# Nanobody design review: Mov34/MPN/PAD-1 family protein

The target is a Mov34/MPN/PAD-1 family protein from Kordiimonas.

Target sequence: MARVTIASGLIERLEEHARLWLPKEGCGLLLGNLRGPVTEVVDIAFSGNVTAQDPRKTFEIDPSLIIRLQKEARAGGLQIVGVWHSHPSGVAEPSETDKARSEVAGWVWIITGIQADICTTNAFLVSENDPHSFLPLSDI

Starting nanobody, numbered sequentially along the chain: QVQLQESGGGLVQAGGSLRLSCAASGNISIRNLMGWYRQAPGKEREFVAAIFSNGGTKYADSVKGRFTISRDNAKNTVYLQMNSLKPEDTAVYYCASGLFQYWGQGTQVTVSS

Predicted starting complex, target first:
Amino acid sequence: MARVTIASGLIERLEEHARLWLPKEGCGLLLGNLRGPVTEVVDIAFSGNVTAQDPRKTFEIDPSLIIRLQKEARAGGLQIVGVWHSHPSGVAEPSETDKARSEVAGWVWIITGIQADICTTNAFLVSENDPHSFLPLSDI
Amino acid sequence: QVQLQESGGGLVQAGGSLRLSCAASGNISIRNLMGWYRQAPGKEREFVAAIFSNGGTKYADSVKGRFTISRDNAKNTVYLQMNSLKPEDTAVYYCASGLFQYWGQGTQVTVSS
Repeated sequence: MARVTIASGLIERLEEHARLWLPKEGCGLLLGNLRGPVTEVVDIAFSGNVTAQDPRKTFEIDPSLIIRLQKEARAGGLQIVGVWHSHPSGVAEPSETDKARSEVAGWVWIITGIQADICTTNAFLVSENDPHSFLPLSDI
Repeated sequence: QVQLQESGGGLVQAGGSLRLSCAASGNISIRNLMGWYRQAPGKEREFVAAIFSNGGTKYADSVKGRFTISRDNAKNTVYLQMNSLKPEDTAVYYCASGLFQYWGQGTQVTVSS
């Protein structure tokens, strides 16, 4: 059974960043290690939300960040293991757009719903068999 | 598995031009972030060009002004127009999708002096 671990303090950092971006979606790339069936989520690299769409409802990662992180990973740094973003609607679940845009099997998605100063953060594992299928960590 | 197929590589003299194509198949959408990377013998793989979902583009300094990335959504294809080619552009060129996590098999470009 696949397992995901999340570093202490990371959720608090994500929720704080989500607040800073309101009323827009915050986003970033999750960094960590792959150890056999286990994904270790160790850190976050926050991205500007460069979407051309309504940023209150969608996000897009800055490609410059991806390029830099891939170079760092090749030089022995942490790997990109997933995506984080926030939902100002308060709903900490992948939207239909999130599901349709997910292309990397086995990645971790962490989603922070934030509304009226209340944050809810959930994590999901993207299925190895269907990159549009999200498995809640509690079901893993 | 992502299915990206690069084509259009070949042998060309310095100063010449080539146009690379990256055809995406299956359920792959090229409307998301797409890019081109290259790798020369004995060197690490390097970024060449990206096209964002909003149509914006980014280029490596070594190719800016000479290379142009574009896409044709109707054909589900991304292009790299390479002009004023130099011997140092010799490399295998790879198309990338999935926030640059998935790569095609590559197409060889060789620029002779």

All structures and binding outcomes here are computational estimates, and none has been measured.

## 1. Gly98Glu

When Gly98Glu is introduced into the starting design, predicted binding declines sharply. Gly98, in the binder's CDR3, hydrogen-bonds through its backbone to target Glu103, and the variant has no reliable bound model. Glutamate may crowd this spot and repel the target's acid.

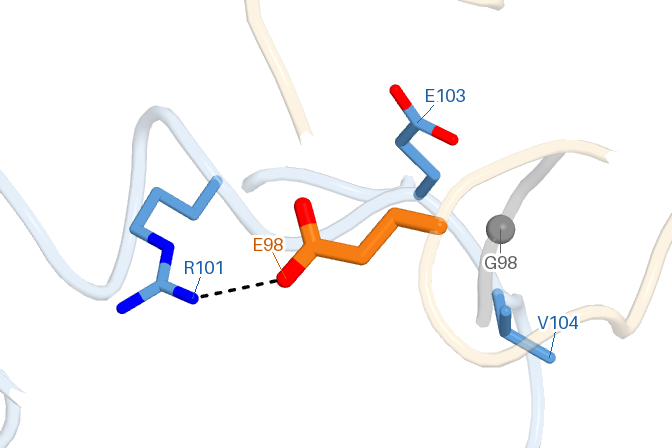
Gly98Glu near target Arg101, Glu103 and Val104, with the old side chain gray, the new one orange and target residues blue. These views use one predicted model apiece and draw its polar contacts as dashes; the text goes by what most predictions agree on, which may be fewer bonds.

## 2. Leu33Val

The modelled interface after Leu33Val is plausibly much less stable. Leu33 in CDR1 rests against Pro63 on a target helix. The variant cannot be placed with confidence, perhaps because valine is too short to reach that ring.

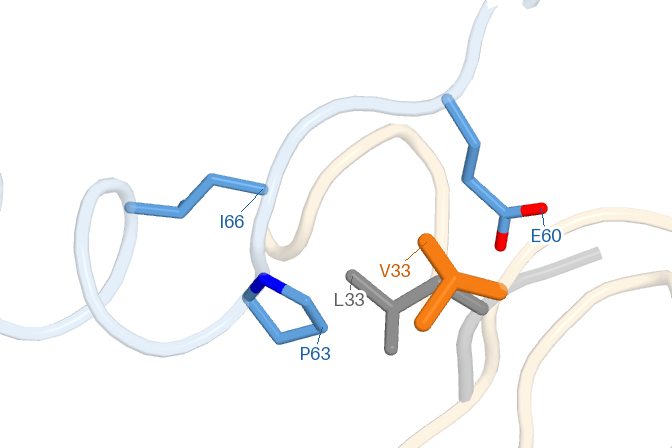
Leu33Val beside target Glu60, Pro63 and Ile66.

## 3. Phe100Ser

Phe100Ser greatly weakens predicted affinity. Phe100 in CDR3 covers Ile66 and Ile67 on the same target helix, while its backbone hydrogen-bonds to Gln70. No dependable complex emerges with serine, which likely leaves these nonpolar side chains uncovered.

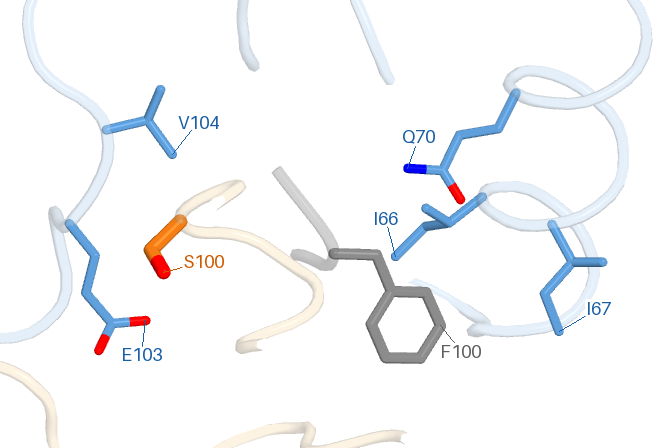
Phe100Ser laid onto the earlier design's pose, with target Ile66, Ile67, Gln70, Glu103 and Val104.

## 4. Leu99Val

With Leu99Val, the binder is predicted to fall far short of the running best. Leu99 in CDR3 touches both helical Ile66 and strand residue Trp107 of the target. The variant's placement is uncertain, suggesting that hydrophobicity without leucine's reach is insufficient.

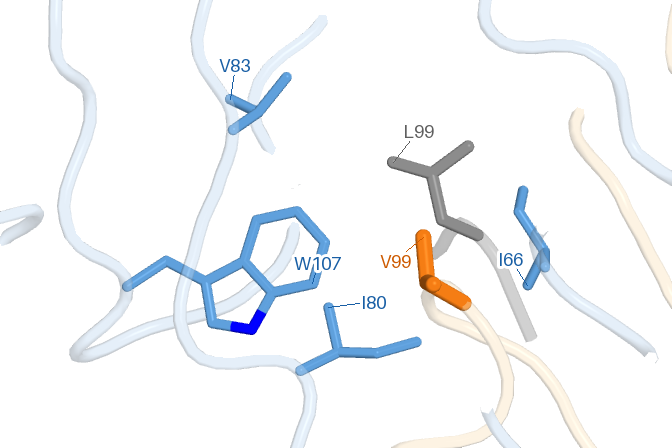
Leu99Val among target Ile66, Ile80, Val83 and Trp107.

## 5. Ser53Tyr

When Ser53Tyr is introduced, predicted binding holds roughly steady. Ser53 in CDR2 hydrogen-bonds to target Glu60 through both backbone and side chain. Tyrosine keeps only the backbone bond but lies against target Gln53 and Arg101, and binder Asn32 gains packing and hydrogen bonds with Arg101. The gains and loss appear to cancel, and the starting design remains the running best.

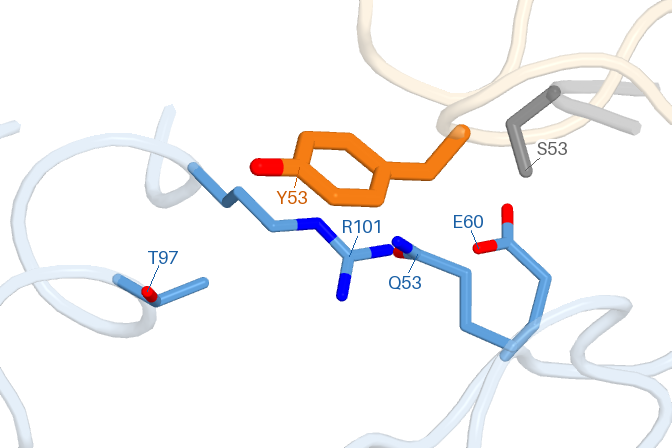
Ser53Tyr with target Gln53, Glu60, Thr97 and Arg101.

## 6. Leu33Tyr/Phe52Leu/Tyr102Ser

The modelled interface after Leu33Tyr/Phe52Leu/Tyr102Ser is plausibly far less stable. Leu33 and CDR2's Phe52 both contact target Pro63. Tyr102 in CDR3 lies against target Glu103 and Val104 and hydrogen-bonds to the backbone of Glu103 and Ala105. Two patches change at once and no trustworthy pose results, so no single edit can be blamed.

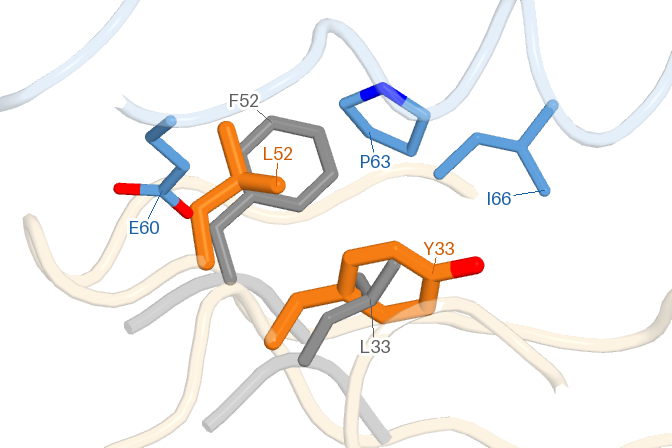
Leu33Tyr and Phe52Leu around target Glu60, Pro63 and Ile66.

## 7. Asn32Ser/Phe52Thr/Gly98Leu

Asn32Ser/Phe52Thr/Gly98Leu severely weakens predicted affinity, leaving no credible bound model. Asn32 in CDR1 only grazes target Arg101 and Glu103, Phe52 contacts Pro63, and Gly98 bonds to Glu103. Crowding at binder position 98 would fit step 1, but the three effects cannot be separated.

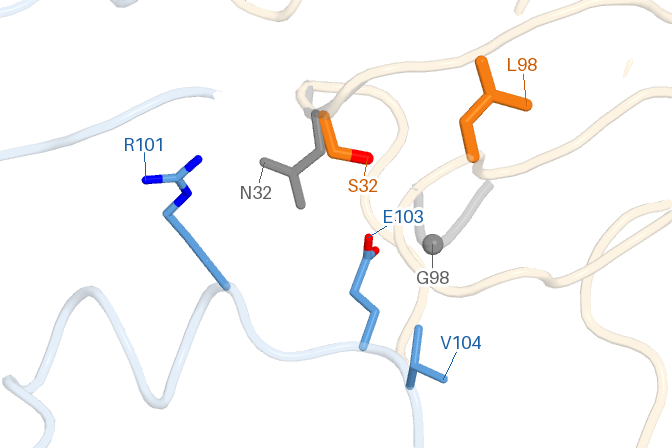
Gly98Leu and Asn32Ser laid onto the earlier design's pose, near target Arg101, Glu103 and Val104.

## 8. Phe100Leu

The Phe100Leu binder is predicted to underperform the running best by a wide margin. Leucine stays nonpolar, yet the model cannot settle on a complex. Together with the serine result, this suggests that target Ile66 and Ile67 need the broad face of a ring.

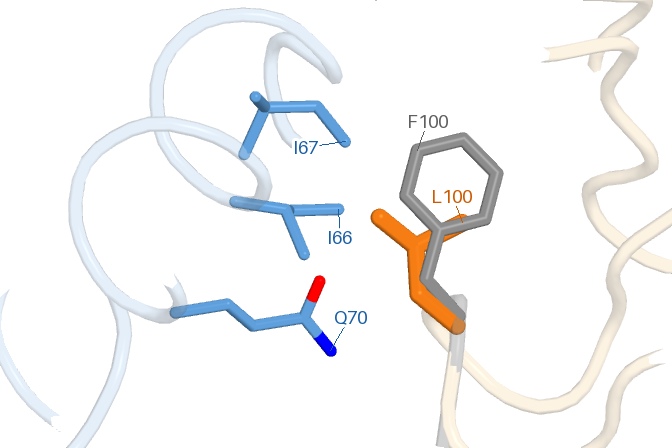
Phe100Leu against target Ile66, Ile67 and Gln70.

## 9. Gly98Phe

When Gly98Phe is introduced, predicted binding drops steeply. A bulky ring replaces the glycine that bonds to target Glu103, and the pose becomes unreliable. Phenylalanine is uncharged, so repulsion alone cannot explain this position's sensitivity.

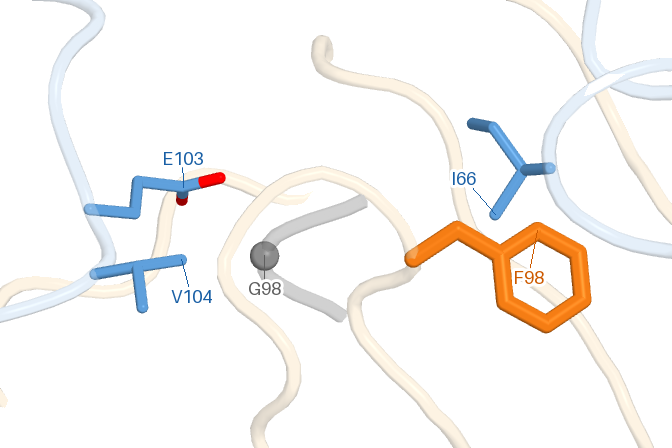
Gly98Phe laid onto the earlier design's pose, with target Ile66, Glu103 and Val104.

## 10. Gly98Tyr

The modelled interface after Gly98Tyr is plausibly much less stable. A hydroxyl that could bond to target Glu103 does not restore a convincing complex. Acidic, nonpolar and polar aromatic replacements all fare badly, suggesting that CDR3 needs glycine's small size or backbone freedom here.

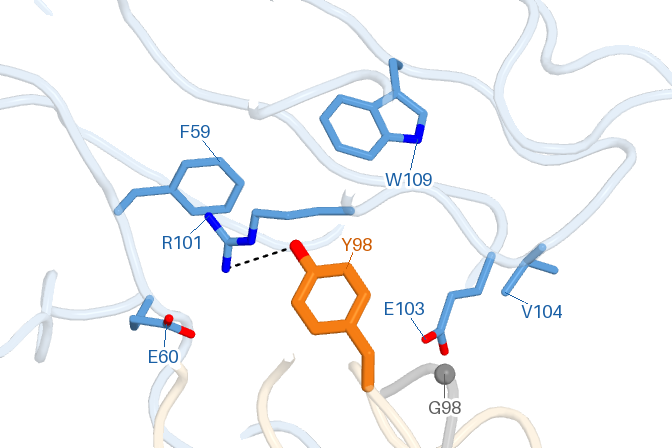
Gly98Tyr amid target Phe59, Glu60, Arg101, Glu103, Val104 and Trp109.

## 11. Asn54Gly

Asn54Gly improves predicted affinity and joins the running best. Asn54 in CDR2 leans on Ala52 in a target loop, whereas glycine only brushes Ala52 and Glu60. Meanwhile, binder Phe100 gains contact with target Pro63. Removing the side chain may relax CDR2 and let the binder sit more snugly on the helix.

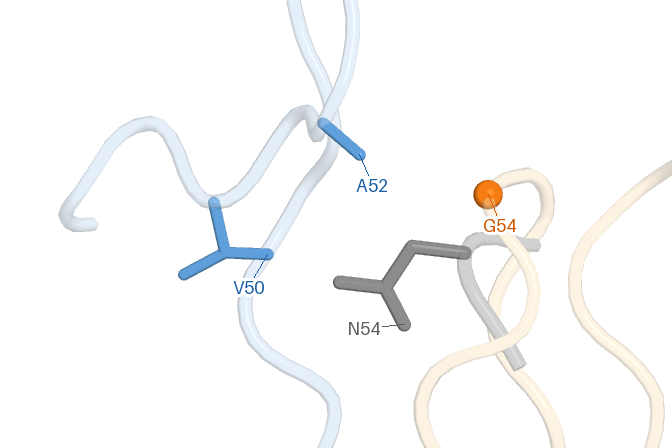
Asn54Gly beside target Val50 and Ala52.

## 12. Leu99Pro

With Leu99Pro, the binder is predicted to trail the running best badly, and its position on the target is unresolved. Like valine, proline probably cannot span target Ile66 and Trp107 as leucine does. It also constrains the CDR3 backbone and removes an amide hydrogen.

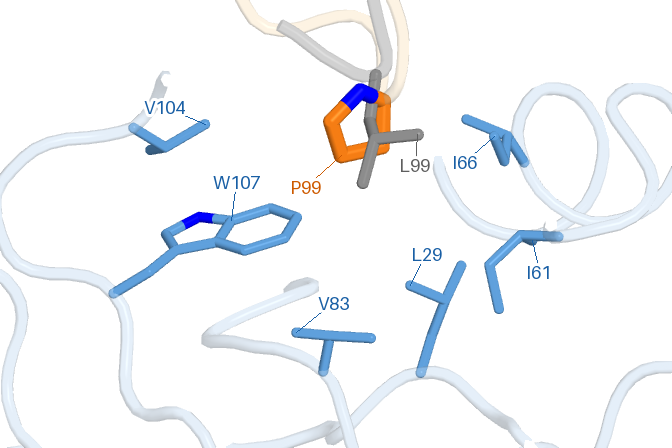
Leu99Pro among target Leu29, Ile61, Ile66, Val83, Val104 and Trp107.

## 13. Tyr102Arg

When Tyr102Arg is introduced, predicted binding declines. Arginine keeps the hydrogen bond to target Glu103's backbone and lies against that residue, but gives up tyrosine's Val104 packing and Ala105 backbone bond. Binder Ser97 gains a bond to Glu103, and Leu99 reaches target Ile61. However, CDR1 loses the contacts of Ser29 and Asn32 with Glu103 and of Asn27 with Pro131. The ring may help align both binder loops.

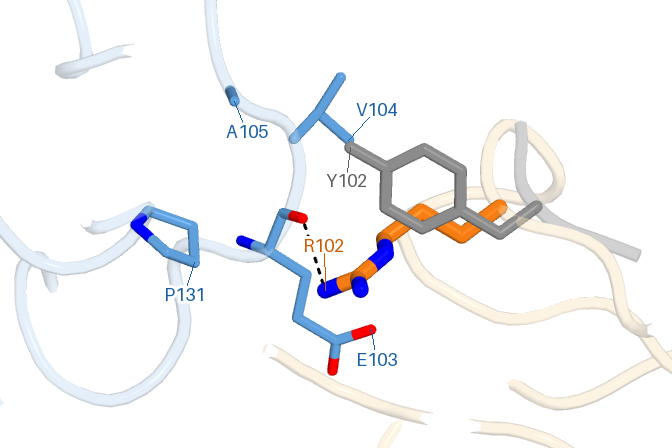
Tyr102Arg with target Glu103, Val104, Ala105 and Pro131.

## 14. Lys58Tyr

The modelled interface after Lys58Tyr is plausibly far less stable. Lys58 in CDR2 touches and hydrogen-bonds to target Ser64, while tyrosine merely skims Asp62 and Pro63. Framework Arg45 also moves away from the like-charged target Arg74, without rescuing the design. Losing a positive charge near Asp62 may be the main cost.

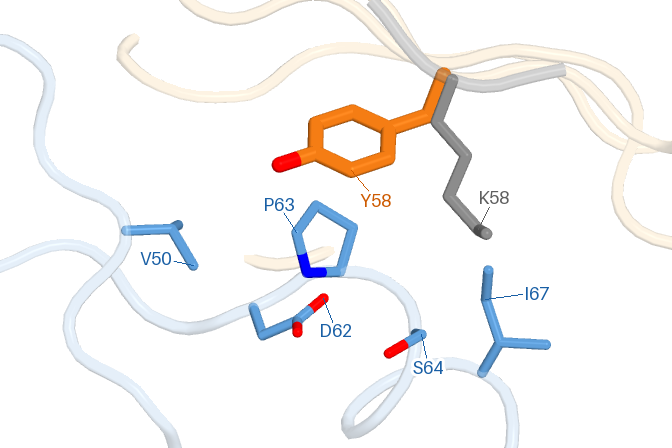
Lys58Tyr near target Val50, Asp62, Pro63, Ser64 and Ile67.

## 15. Lys58Glu

Lys58Glu greatly weakens predicted affinity. The lysine that bonds to target Ser64 becomes an acid, and no reliable pose is found. Repulsion from nearby target Asp62 would fit a preference for positive charge here.

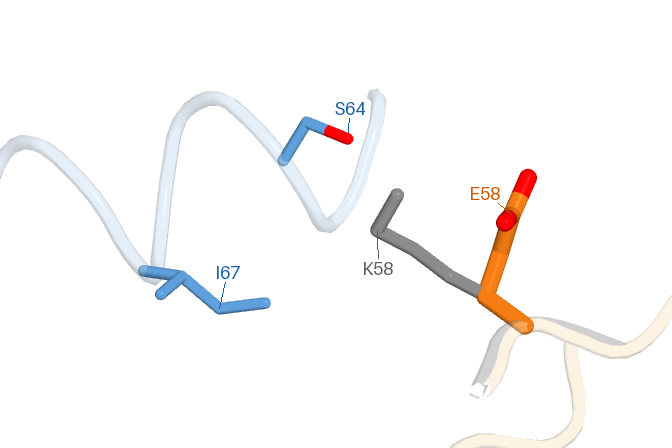
Lys58Glu laid onto the earlier design's pose, with target Ser64 and Ile67.

## 16. Phe52Asn

The Phe52Asn binder is predicted to outperform the running best, and the edit is carried forward. Phenylalanine contacts target Val50, Glu60 and Pro63, whereas asparagine retains only Glu60. Binder Lys58 gains packing against target Ile67. The contacts do not readily explain the gain, though the ring may be larger than the site prefers.

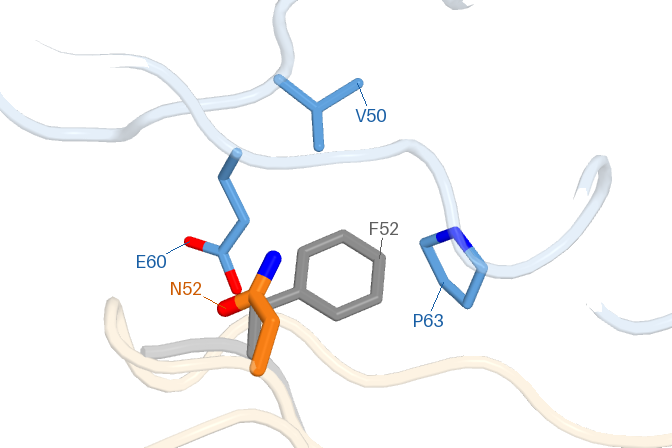
Phe52Asn facing target Val50, Glu60 and Pro63.

## 17. Ser29Asp/Gly54Ile/Tyr102Glu

When Ser29Asp/Gly54Ile/Tyr102Glu is introduced, predicted binding falls sharply and the pose becomes uncertain. Ser29 in CDR1 bonds through its backbone to target Glu103, Gly54 sits lightly by Ala52, and Tyr102 engages Val104 and Ala105. Two new acids near Glu103, the lost ring and renewed bulk in CDR2 could each contribute.

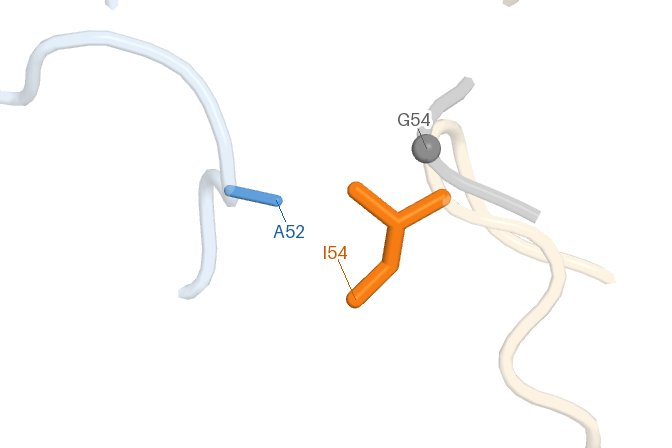
Gly54Ile beside target Ala52.

## 18. Ile30Val/Asn52Leu/Lys58Arg

The modelled interface after Ile30Val/Asn52Leu/Lys58Arg is plausibly more stable, and all three edits are kept. Binder position 30 in CDR1 has no consistent target contact before or after. Leu52 keeps target Glu60 and regains Val50 and Pro63 with less bulk than phenylalanine. Arg58 gives up Ser64 and Ile67 and only grazes Asp62 and Pro63, but preserves the positive charge. Binder Ile28 gains contact with target Glu103. No edit can be credited alone.

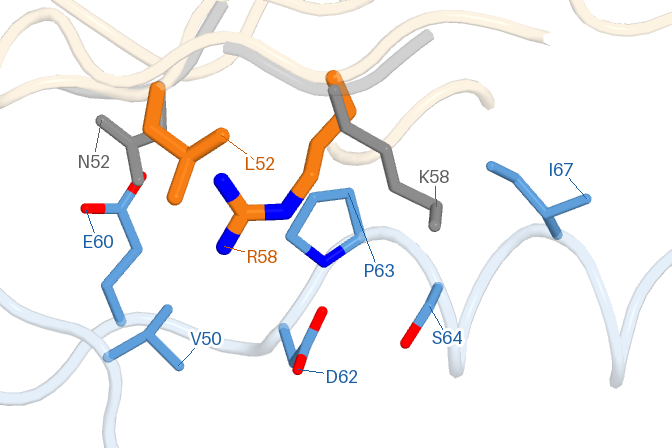
Asn52Leu and Lys58Arg with target Val50, Glu60, Asp62, Pro63, Ser64 and Ile67.

## What the predictions favor

The best design overall comes from step 18 and carries Ile30Val/Phe52Leu/Asn54Gly/Lys58Arg relative to the start. It is predicted to bind far better, with a confidently modelled interface.

Final sequence: QVQLQESGGGLVQAGGSLRLSCAASGNISVRNLMGWYRQAPGKEREFVAAILSGGGTRYADSVKGRFTISRDNAKNTVYLQMNSLKPEDTAVYYCASGLFQYWGQGTQVTVSS

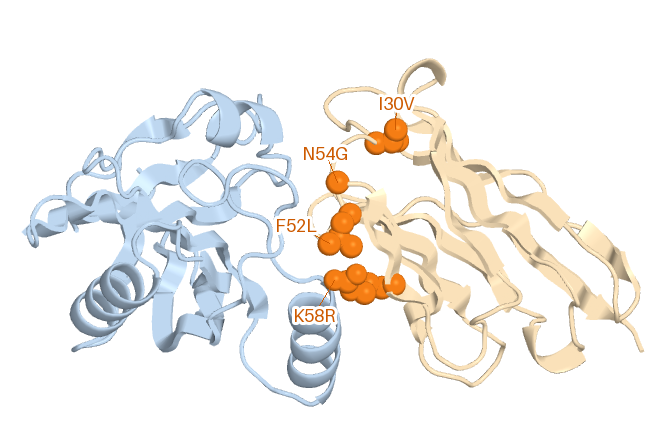
The whole final complex, with the target pale blue, the binder pale orange and side chains that differ from the start as orange spheres.

The predictions favor close nonpolar coverage of target Pro63, Ile66, Ile67 and Trp107. Binder Leu33, Leu99 and Phe100 supply it, and every smaller replacement tried fares badly. Framework Phe47 and Tyr37 meet Ile67 and Gln70, and Gln101 meets Val104 and Trp107, though these contacts are untested.

Along the target's Glu103 to Ala105 loop, the models favor Tyr102 and a glycine at binder position 98, with Ile28, Ser29 and Asn32 gathered around Glu103.

CDR2 offers the most room for predicted gains: leucine or asparagine at 52, serine or tyrosine at 53 with its backbone bond to target Glu60, and glycine at 54. Position 58 appears to need a positive charge more than a bond to target Ser64. The predictions argue against any side chain tried at 98, shrinking the hydrophobic core, replacing Tyr102, and placing acids near target Asp62 or Glu103.